# Side-chain replacements in a minibinder against an MrcB family protein

The binder covers a surface of an MrcB family domain-containing protein made largely of loops, where lysines and arginines lie among exposed hydrophobic side chains. The binder is a helical, strongly acidic minibinder of 90 residues.

Target sequence: MPLNTVKEICSLQNHYSPENTNEMKRRGILIREDFSSYIKSNLPDINQSMGLRYDDICVEGKDGVGRKTDVPWVRFYSLSRSKSATDGWYCVYLFRADAKGVYLSLGHGSTRFENGSFVPRSKVEMDALNKWGFELVKHKFDESKGHIREINSGSTRTLGRSYENAVAVSKYYPLDSLPSAEVLSQDIRDFSEMLDIIYQEEDLGRAPEQEDRMVADAKCQYRANSGRQGYGLTGKERRIIELYAMDMATQRLKSLGHKTKDVSGNSSFDIMAKTDDVEFYVEVKGTTSGLGTVLLTYNEVELHKDVYPNNYLIVVYEIDLNRSVEPALASGGKVEMYHPWKINEANLKPINYEYKL

Starting binder: NIEEILEDFLFDLLEFFFEYIIEEKDDNGEDDDDFGFGGIDKEELIKLFRKFLKNFIEEFPEYQELLEEFGIDPEDFIEFIIEEFKKLYL

Folding the sequences together gives this model.
């Protein structure tokens, strides 16, 4: 009886305590056992709606340990794609802290694990994930079915508030107008189809992207005007430098024993480097200038935060560009490697803004 | 292998512990500047992790039953997990 379980969970939210009172113990059973079992009973439908592509769809309910959360939840997800609720995409039922109802959401993790700790993703990163997920499933978004873009957790607590920033599509079930069990089952199938779309795109190596072209355009529009040279590189010259830097970085990675693959044409990073079972994400920057500041796109920053410590930044600098021949010829240069490369937020400075009208 | 199983289990415990810390900071009004483990020195973090592990065992009686079945003192289990946490993350 899923509707009775939902009603009782919502009623117990009126008795919320961070302490594990008798009411919170009962709520925990309803979350981790009763409602989770209902979702598990739907696993055949979930798997069918996901095209039978996954062999690792799991269900998890959480109510807090040691301190009870004011927004308990139950999710279903691929274990390999979202080992923990802090990372990756899943479908989740979020019970409002103010007892007014429950959401079913297509959402994602909001932290990453670094150096023995969980670190929050930035607001910019979260907004990009939400937008990316929505654009992928937009053709299945249907306001007549009650689909909405935003939720209100009813929470004033850190974890409960954070869920509001981590959803792409949601459906609200007010306690005073819960749907039929048939509508609940159909919503599970609908959200499973959307989750499958996300997972298929991720399996292809796709991710939210910022406009890498904005960085290139800013460089092209920049003019040094000291009177001694006052000009930047042409688009052709920049490509020559980029290809040369890629060649030098590739040679250096191979000399370290990696197998390499150029992925710059279809990924948010430049080279995949492998040694047996270990993969490294490599970012390559080439410049005719000295070692100093490099320009990074939003996607490059976010990727390298995510894949740390399995990553490199390689800067090929002081590249000589001989313009007296056509096409111009790159030579020389020095290689600086940062591995593992940990992005320090204090070293980042934005240079462009996208202003939406 | 046993080491991989232990590391996976410890990672799952760390996720629960991370959430516990966030909720604890909310209750104490301490979460204005430091997210998660931030602003907590190593010795304090170990004290909090010990408290969390006691709560974890109390909230999941199946772990207490399992420990009794194998003759393991819950306090010894907690100290073992703390030592593994120190090795891997501190």
């Amino acid at each position: 009886m899923p509707l009775n379980t939902v009603k009782e969970i919502c009623s117990l939210q009126n008795h919320y305590s961070p302490e594990n009172t008798n009411e919170m113990k009962r709520r925990g059973i309803l979350i981790r056992e009763d409602f989770s079992s209902y979702i598990k009973s739907n696993l055949p439908d979930i798997n069918q709606s996901m095209g039978l592509r996954y062999d690792d769809i799991c269900v998890e309910g959480k109510d807090g340990v040691g301190r009870k959360t004011d927004v308990p939840w139950v999710r279903f997800y691929s274990l390999s794609r979202s080992k923990s609720a802090t990372d990756g995409w899943y479908c989740v039922y979020l019970f409002r802290a103010d007892a007014k109802g429950v959401y079913l959401s297509l959402g994602h993790g909001s932290t990453r694990f670094e150096n023995g700790s969980f670190v929050p993703r930035s607001k910019v990163e979260m907004d990009a994930l939400n937008k990316w997920g929505f654009e992928l499933v937009k053709h299945k978004f249907d306001e007549s079915k009650g689909h909405i873009r935003e939720i209100n957790s009813g929470s004033t607590r850190t974890l409960g508030r954070s869920y509001e920033n981590a959803v792409a599509v949601s459906k609200y079930y007010p306690l005073d107008s819960l749907p039929s069990a048939e509508v609940l089952s159909q919503d599970i199938r609908d959200f499973s189809e959307m989750l499958d779309i996300i997972y298929q795109e991720e399996d292809l190596g796709r991710a939210p992207e910022q406009e890498d072209r904005m960085v290139a355009d800013a460089k092209c529009q920049y003019r040094a005007n000291s009177g001694r040279q006052g000009y930047g590189l042409t688009g052709k010259e920049r490509r020559i430098i980029e290809l040369y830097a890629m060649d030098m970085a590739t040679q250096r990675l191979k000399s370290l024993g990696h197998k390499t693959k150029d992925v710059s044409g279809n990924s948010s990073f430049d080279i995949m480097a492998k040694t047996d079972d270990v993969e490294f994400y490599v970012e390559v920057k080439g410049t005719t200038s000295g070692l100093g500041t490099v320009l990074l796109t939003y996607n490059e920053v976010e990727l390298h935060k995510d894949v740390y410590p399995n990553n490199y930044l390689i800067v090929v600098y002081e590249i000589d560009l001989n313009r007296s021949v056509e096409p111009a010829l790159a030579s020389g240069g020095k290689v600086e490697m940062y591995h593992p490369w940990k992005i320090n937020e204090a070293n980042l400075k934005p240079i462009n803004y996208e202003y939406k009208l | 292998n046993i080491e991989e199983i232990l590391e996976d289990f410890l990672f799952d415990l760390l996720e629960f512990f991370f959430e516990y810390i966030i909720e604890e900071k909310d209750d104490n009004g301490e979460d204005d500047d430091d997210f998660g483990f931030g602003g907590i020195d190593k010795e304090e973090l170990i004290k909090l992790f010990r408290k969390f592990l006691k709560n974890f065992i109390e909230e999941f009686p199946e772990y207490q039953e399992l420990l009794e079945e194998f003759g393991i003192d819950p306090e010894d289990f907690i100290e073992f997990i703390i030592e593994e946490f120190k090795k891997l993350y501190l």

All structures and binding outcomes here are computed predictions, not laboratory measurements.

Binder helix 1 supplies most of the interface, meeting target K62, R67, K83 and R157 as well as F113, F118 and L159. Helix 2 covers target V65 and G66. Each variant modifies the best design so far, initially the starting binder. Residues belong to the binder unless marked as the target's.

## Variant 1

Replacing E to D at position 23 and D to L at position 31 is predicted to leave a poorer binder. In helix 1, the shorter D23 keeps its salt bridge to target R157 but loses target L159. Loop residue L31 gains contact with target T158, and the pose shifts.

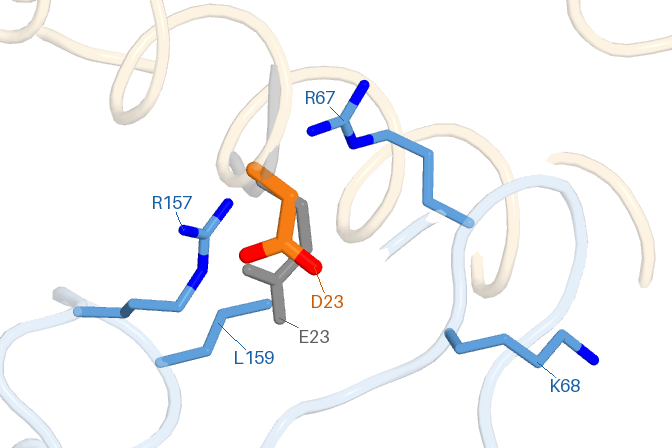
E to D at position 23 near target R67, R157 and L159, with the old binder laid onto the new pose (old side chain gray, new orange, target blue). The close-ups each come from a single predicted structure, whose polar contacts are dashed; a bond that most other predictions lack is treated as absent in the text.

## Variant 2

With F to L at position 11, F to N at 35 and F to H at 52, the binder is expected to bind far less readily. The model cannot place it reliably. These phenylalanines covered separate hydrophobic patches around target F113, V119 and V65, so lost nonpolar packing is a likely cause.

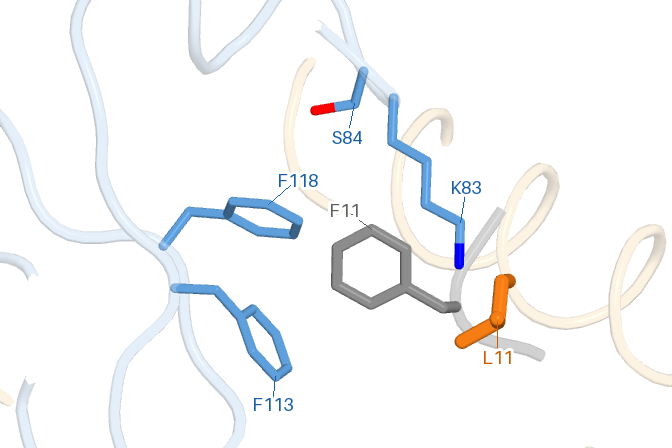
F to L at position 11, laid onto the earlier pose near target F113 and F118.

## Variant 3

For F to E at position 16 and E to H at 19, predicted affinity holds about steady, and the variant is not kept. On helix 1, E16 gains a salt bridge to target K62 while positions 15 and 19 lose theirs. The new pairing may offset those losses.

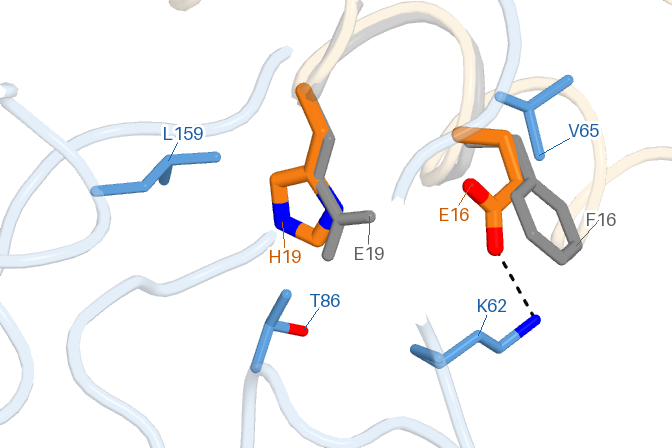
F to E at position 16 and E to H at 19, with target K62, V65 and L159.

## Variant 4

After Y to W at position 20, E to Y at 24 and E to F at 59, modelled binding deteriorates. W20 hydrogen-bonds to the backbone of target G66, and F59 lies against the same loop. This apparently fails to repay the lost salt bridges from E24 to target R67 and E59 to target K68.

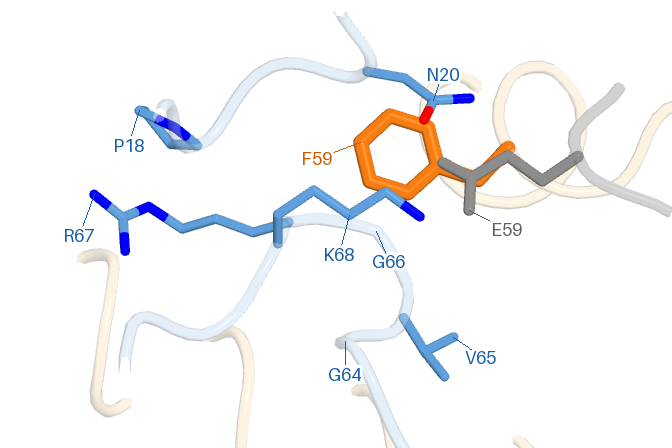
E to F at position 59, with target N20, G66, R67 and K68.

## Variant 5

The combination of F to R at position 16, D to E at 33 and F to R at 60 is predicted to enhance affinity. Loop residue R60 trades contact with target V65 for a salt bridge to target D63, despite positive neighbors. R16 also leaves target V65, and E33 makes no lasting contact. The new bridge may help, though no replacement is tested alone. All three are carried forward.

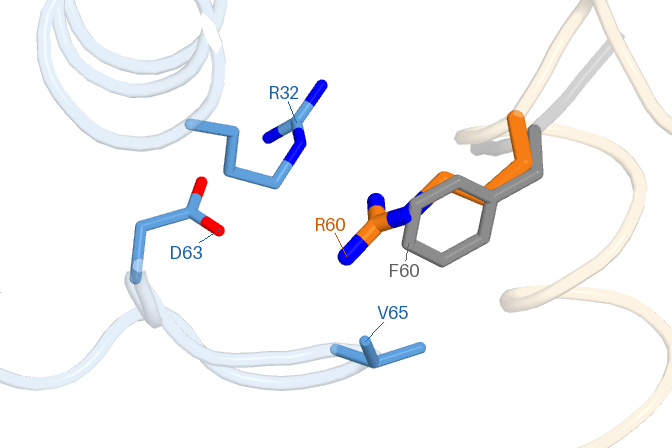
F to R at position 60, with target R32, D63 and V65.

## Variant 6

Against the best design so far, F to N at position 18, D to S at 26 and Y to F at 89 give a poorer predicted binder. N18 and F89 still touch target F118 and F113, respectively. Position 26 loses its hydrogen bonds to target T158 and R60 loses its salt bridge, either of which may matter.

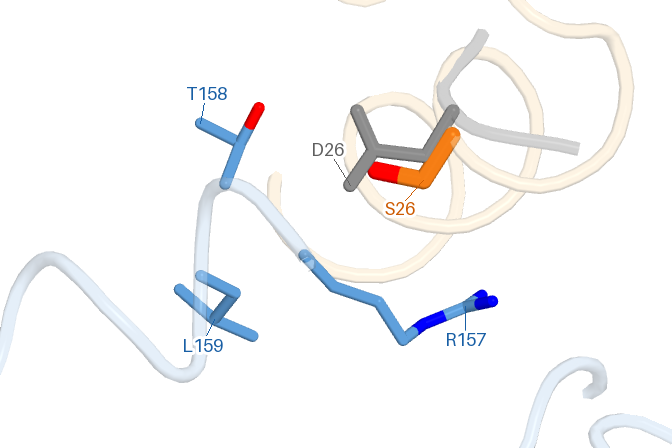
D to S at position 26, with target R157, T158 and L159.

## Variant 7

With Y to D at position 20, E to D at 24 and F to A at 37, the design is computed to bind far less readily. No dependable complex emerges. The smaller side chains may fall short of the former partners: target G66 and R67 for Y20, target R67 for E24, and target S117 for F37.

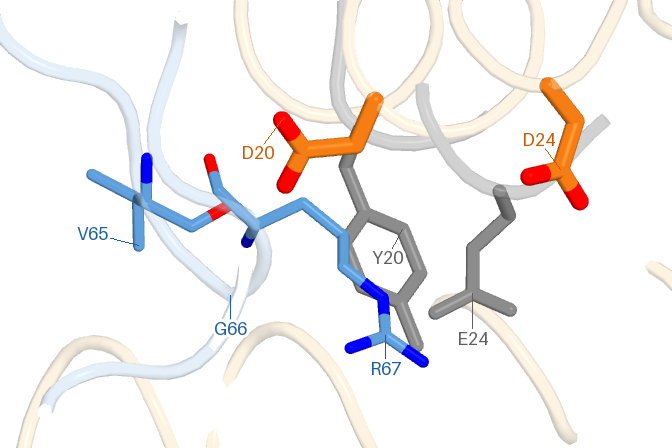
Y to D at position 20 and E to D at 24, laid onto the earlier pose near target G66 and R67.

## Variant 8

For D to W at position 8 and F to R at 37, predicted affinity declines sharply. The binder's placement becomes uncertain. Tryptophan cannot reproduce the salt bridge from D8 to target K83, and arginine adds charge where a ring rested against target S117.

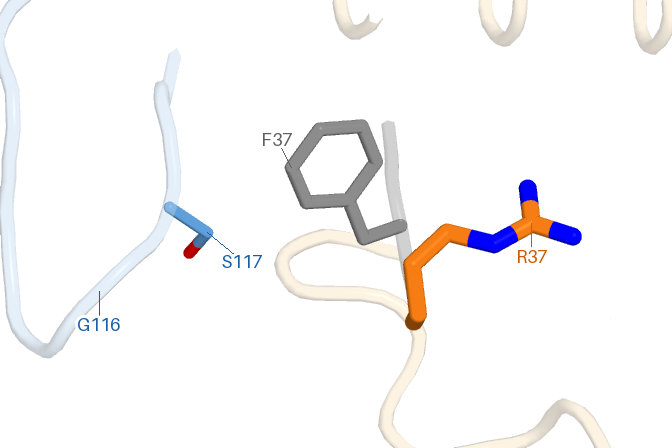
F to R at position 37, with target G116 and S117.

## Variant 9

After E to K at position 24 and F to Q at 52, modelled binding deteriorates greatly. No trustworthy pose remains. Lysine may repel target R67, which E24 attracted, while polar glutamine probably covers target V65 poorly.

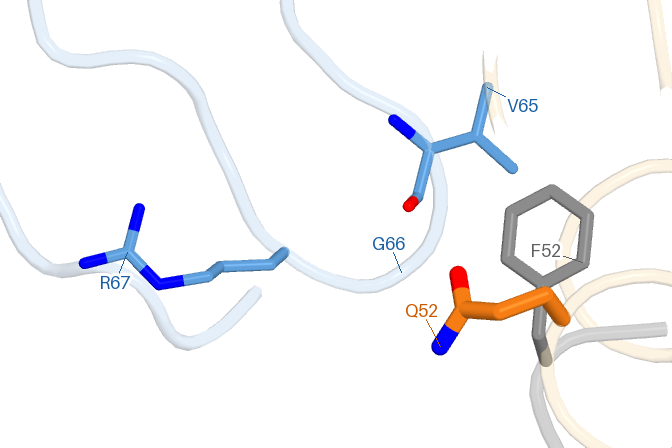
F to Q at position 52, with target V65, G66 and R67.

## Variant 10

Together, Y to F at position 20, D to N at 26 and F to M at 52 are predicted to lower affinity strongly. Their own contacts largely persist and do not explain so large a drop. Elsewhere, R60 loses its bridge to target D63, and K51 approaches the like-charged target R67.

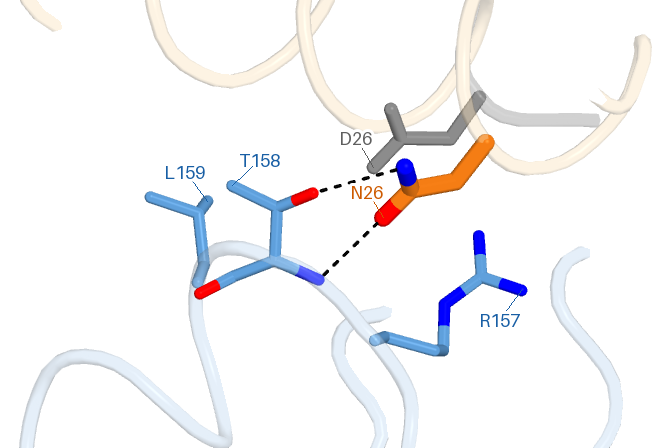
D to N at position 26, with target R157, T158 and L159.

## Variant 11

The replacements D to E at position 8, F to Y at 18 and E to D at 19 are expected to leave a much poorer binder. Y18 adds contact with target T111 and D19 keeps its partners, but E8 loses the salt bridge to target K83. Preserving charge need not preserve an ion pair.

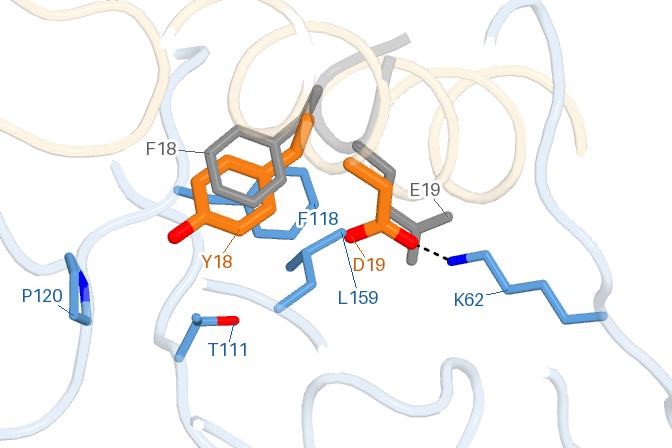
F to Y at position 18 and E to D at 19, with target K62, T111, F118 and L159.

## Variant 12

With R to K at position 16 and F to L at 37, the design is predicted to bind much less readily. K16 leaves target K62 and only grazes target E60 and V65. L37 makes a backbone hydrogen bond to target S117, but the salt bridges of E15 and R60 disappear, perhaps outweighing it.

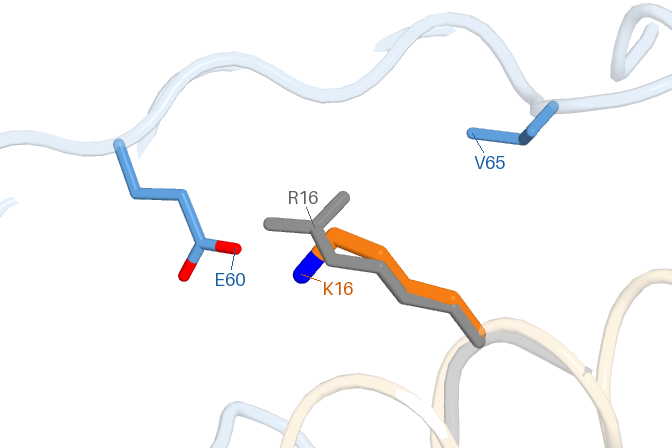
R to K at position 16 near target E60 and V65, with the old binder laid onto the new pose.

## Variant 13

For E to H at position 19 and D to P at 26, computed affinity declines steeply. The model finds no convincing arrangement. E19 had paired with target K62, and D26 had hydrogen-bonded to target T158. Proline may distort helix 1, but H19 could also contribute, since it lacks the accompanying E16 of variant 3.

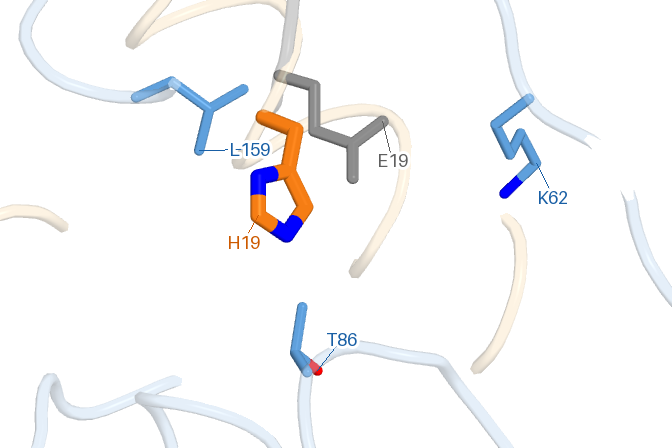
E to H at position 19, with target K62, T86 and L159.

## Variant 14

After N to A at position 55 and F to L at 56, predicted binding improves. In helix 2, A55 now only brushes target G66, while L56 retains contact with target V65. R60 gains a hydrogen bond to the backbone of target G64, suggesting that smaller side chains let this region settle better. Both replacements are carried forward.

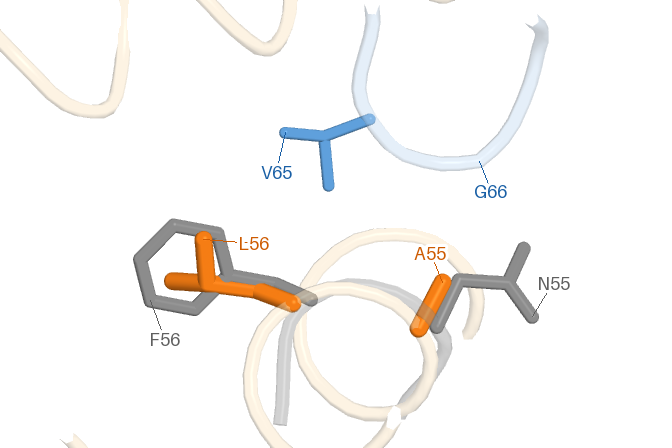
N to A at position 55 and F to L at 56, with target V65 and G66.

## Variant 15

The pair D to A at position 26 and F to N at 35 is modelled as strongly affinity-lowering. Alanine gives up the hydrogen bonds to target T158, and N35 no longer rests on target F118, V119 and P120. Both the polar and the hydrophobic loss may contribute.

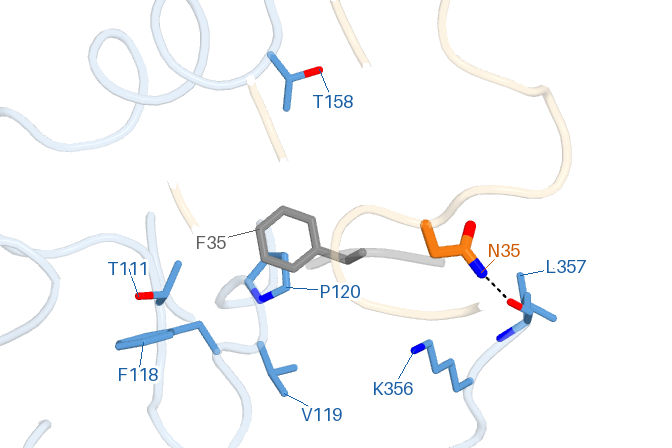
F to N at position 35, with target F118, V119 and P120.

## Variant 16

The replacements E to M at position 15 and D to S at 26 are predicted to leave a poorer binder. M15 still lies against target T86 and F118 but cannot form a salt bridge with target K62. S26 keeps the hydrogen bonds to target T158 this time, so lost negative charge is a plausible cause.

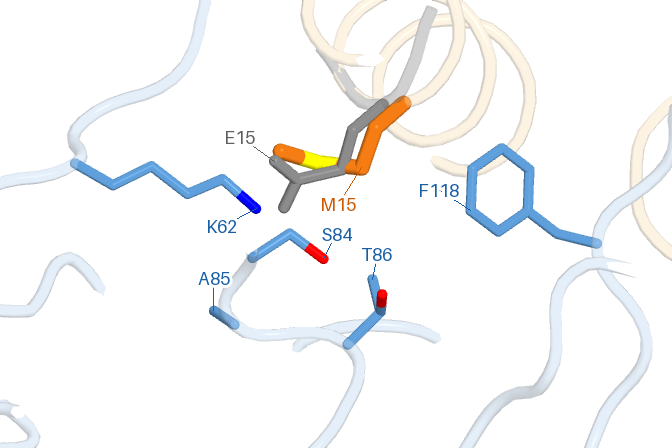
E to M at position 15, with target K62, S84, T86 and F118.

## What the target wants from a binder

The best design overall is variant 14, predicted to bind far better than the start. It carries R16, E33, A55, L56 and R60.

Final binder: NIEEILEDFLFDLLERFFEYIIEEKDDNGEDDEDFGFGGIDKEELIKLFRKFLKALIEERPEYQELLEEFGIDPEDFIEFIIEEFKKLYL

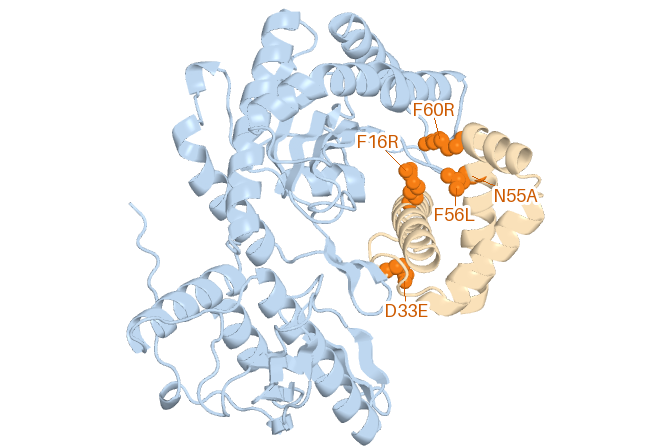
The final complex, with the target pale blue, the binder pale orange and side chains that differ from the start as orange spheres.

The predictions favor an acidic helix 1 facing the target's basic residues: D8 at target K83, E15 and E19 at target K62, and E23, E24 and D27 around target R67 and R157. They also favor D26, which hydrogen-bonds to target T158; every variant replacing it fares worse.

Nonpolar contacts complete the interface, with F11, F18 and F35 around target F118, Y20 against target G66 and R67, and F52 on target V65. Nearby, the smaller A55 and L56 are favored, along with an R60 that reaches target D63.

Because the replacements come in groups, individual roles remain inferences. The predictions generally argue against removing salt bridges without compensation, making the aromatic contacts polar, putting proline in helix 1, or assuming that conservative replacements are harmless.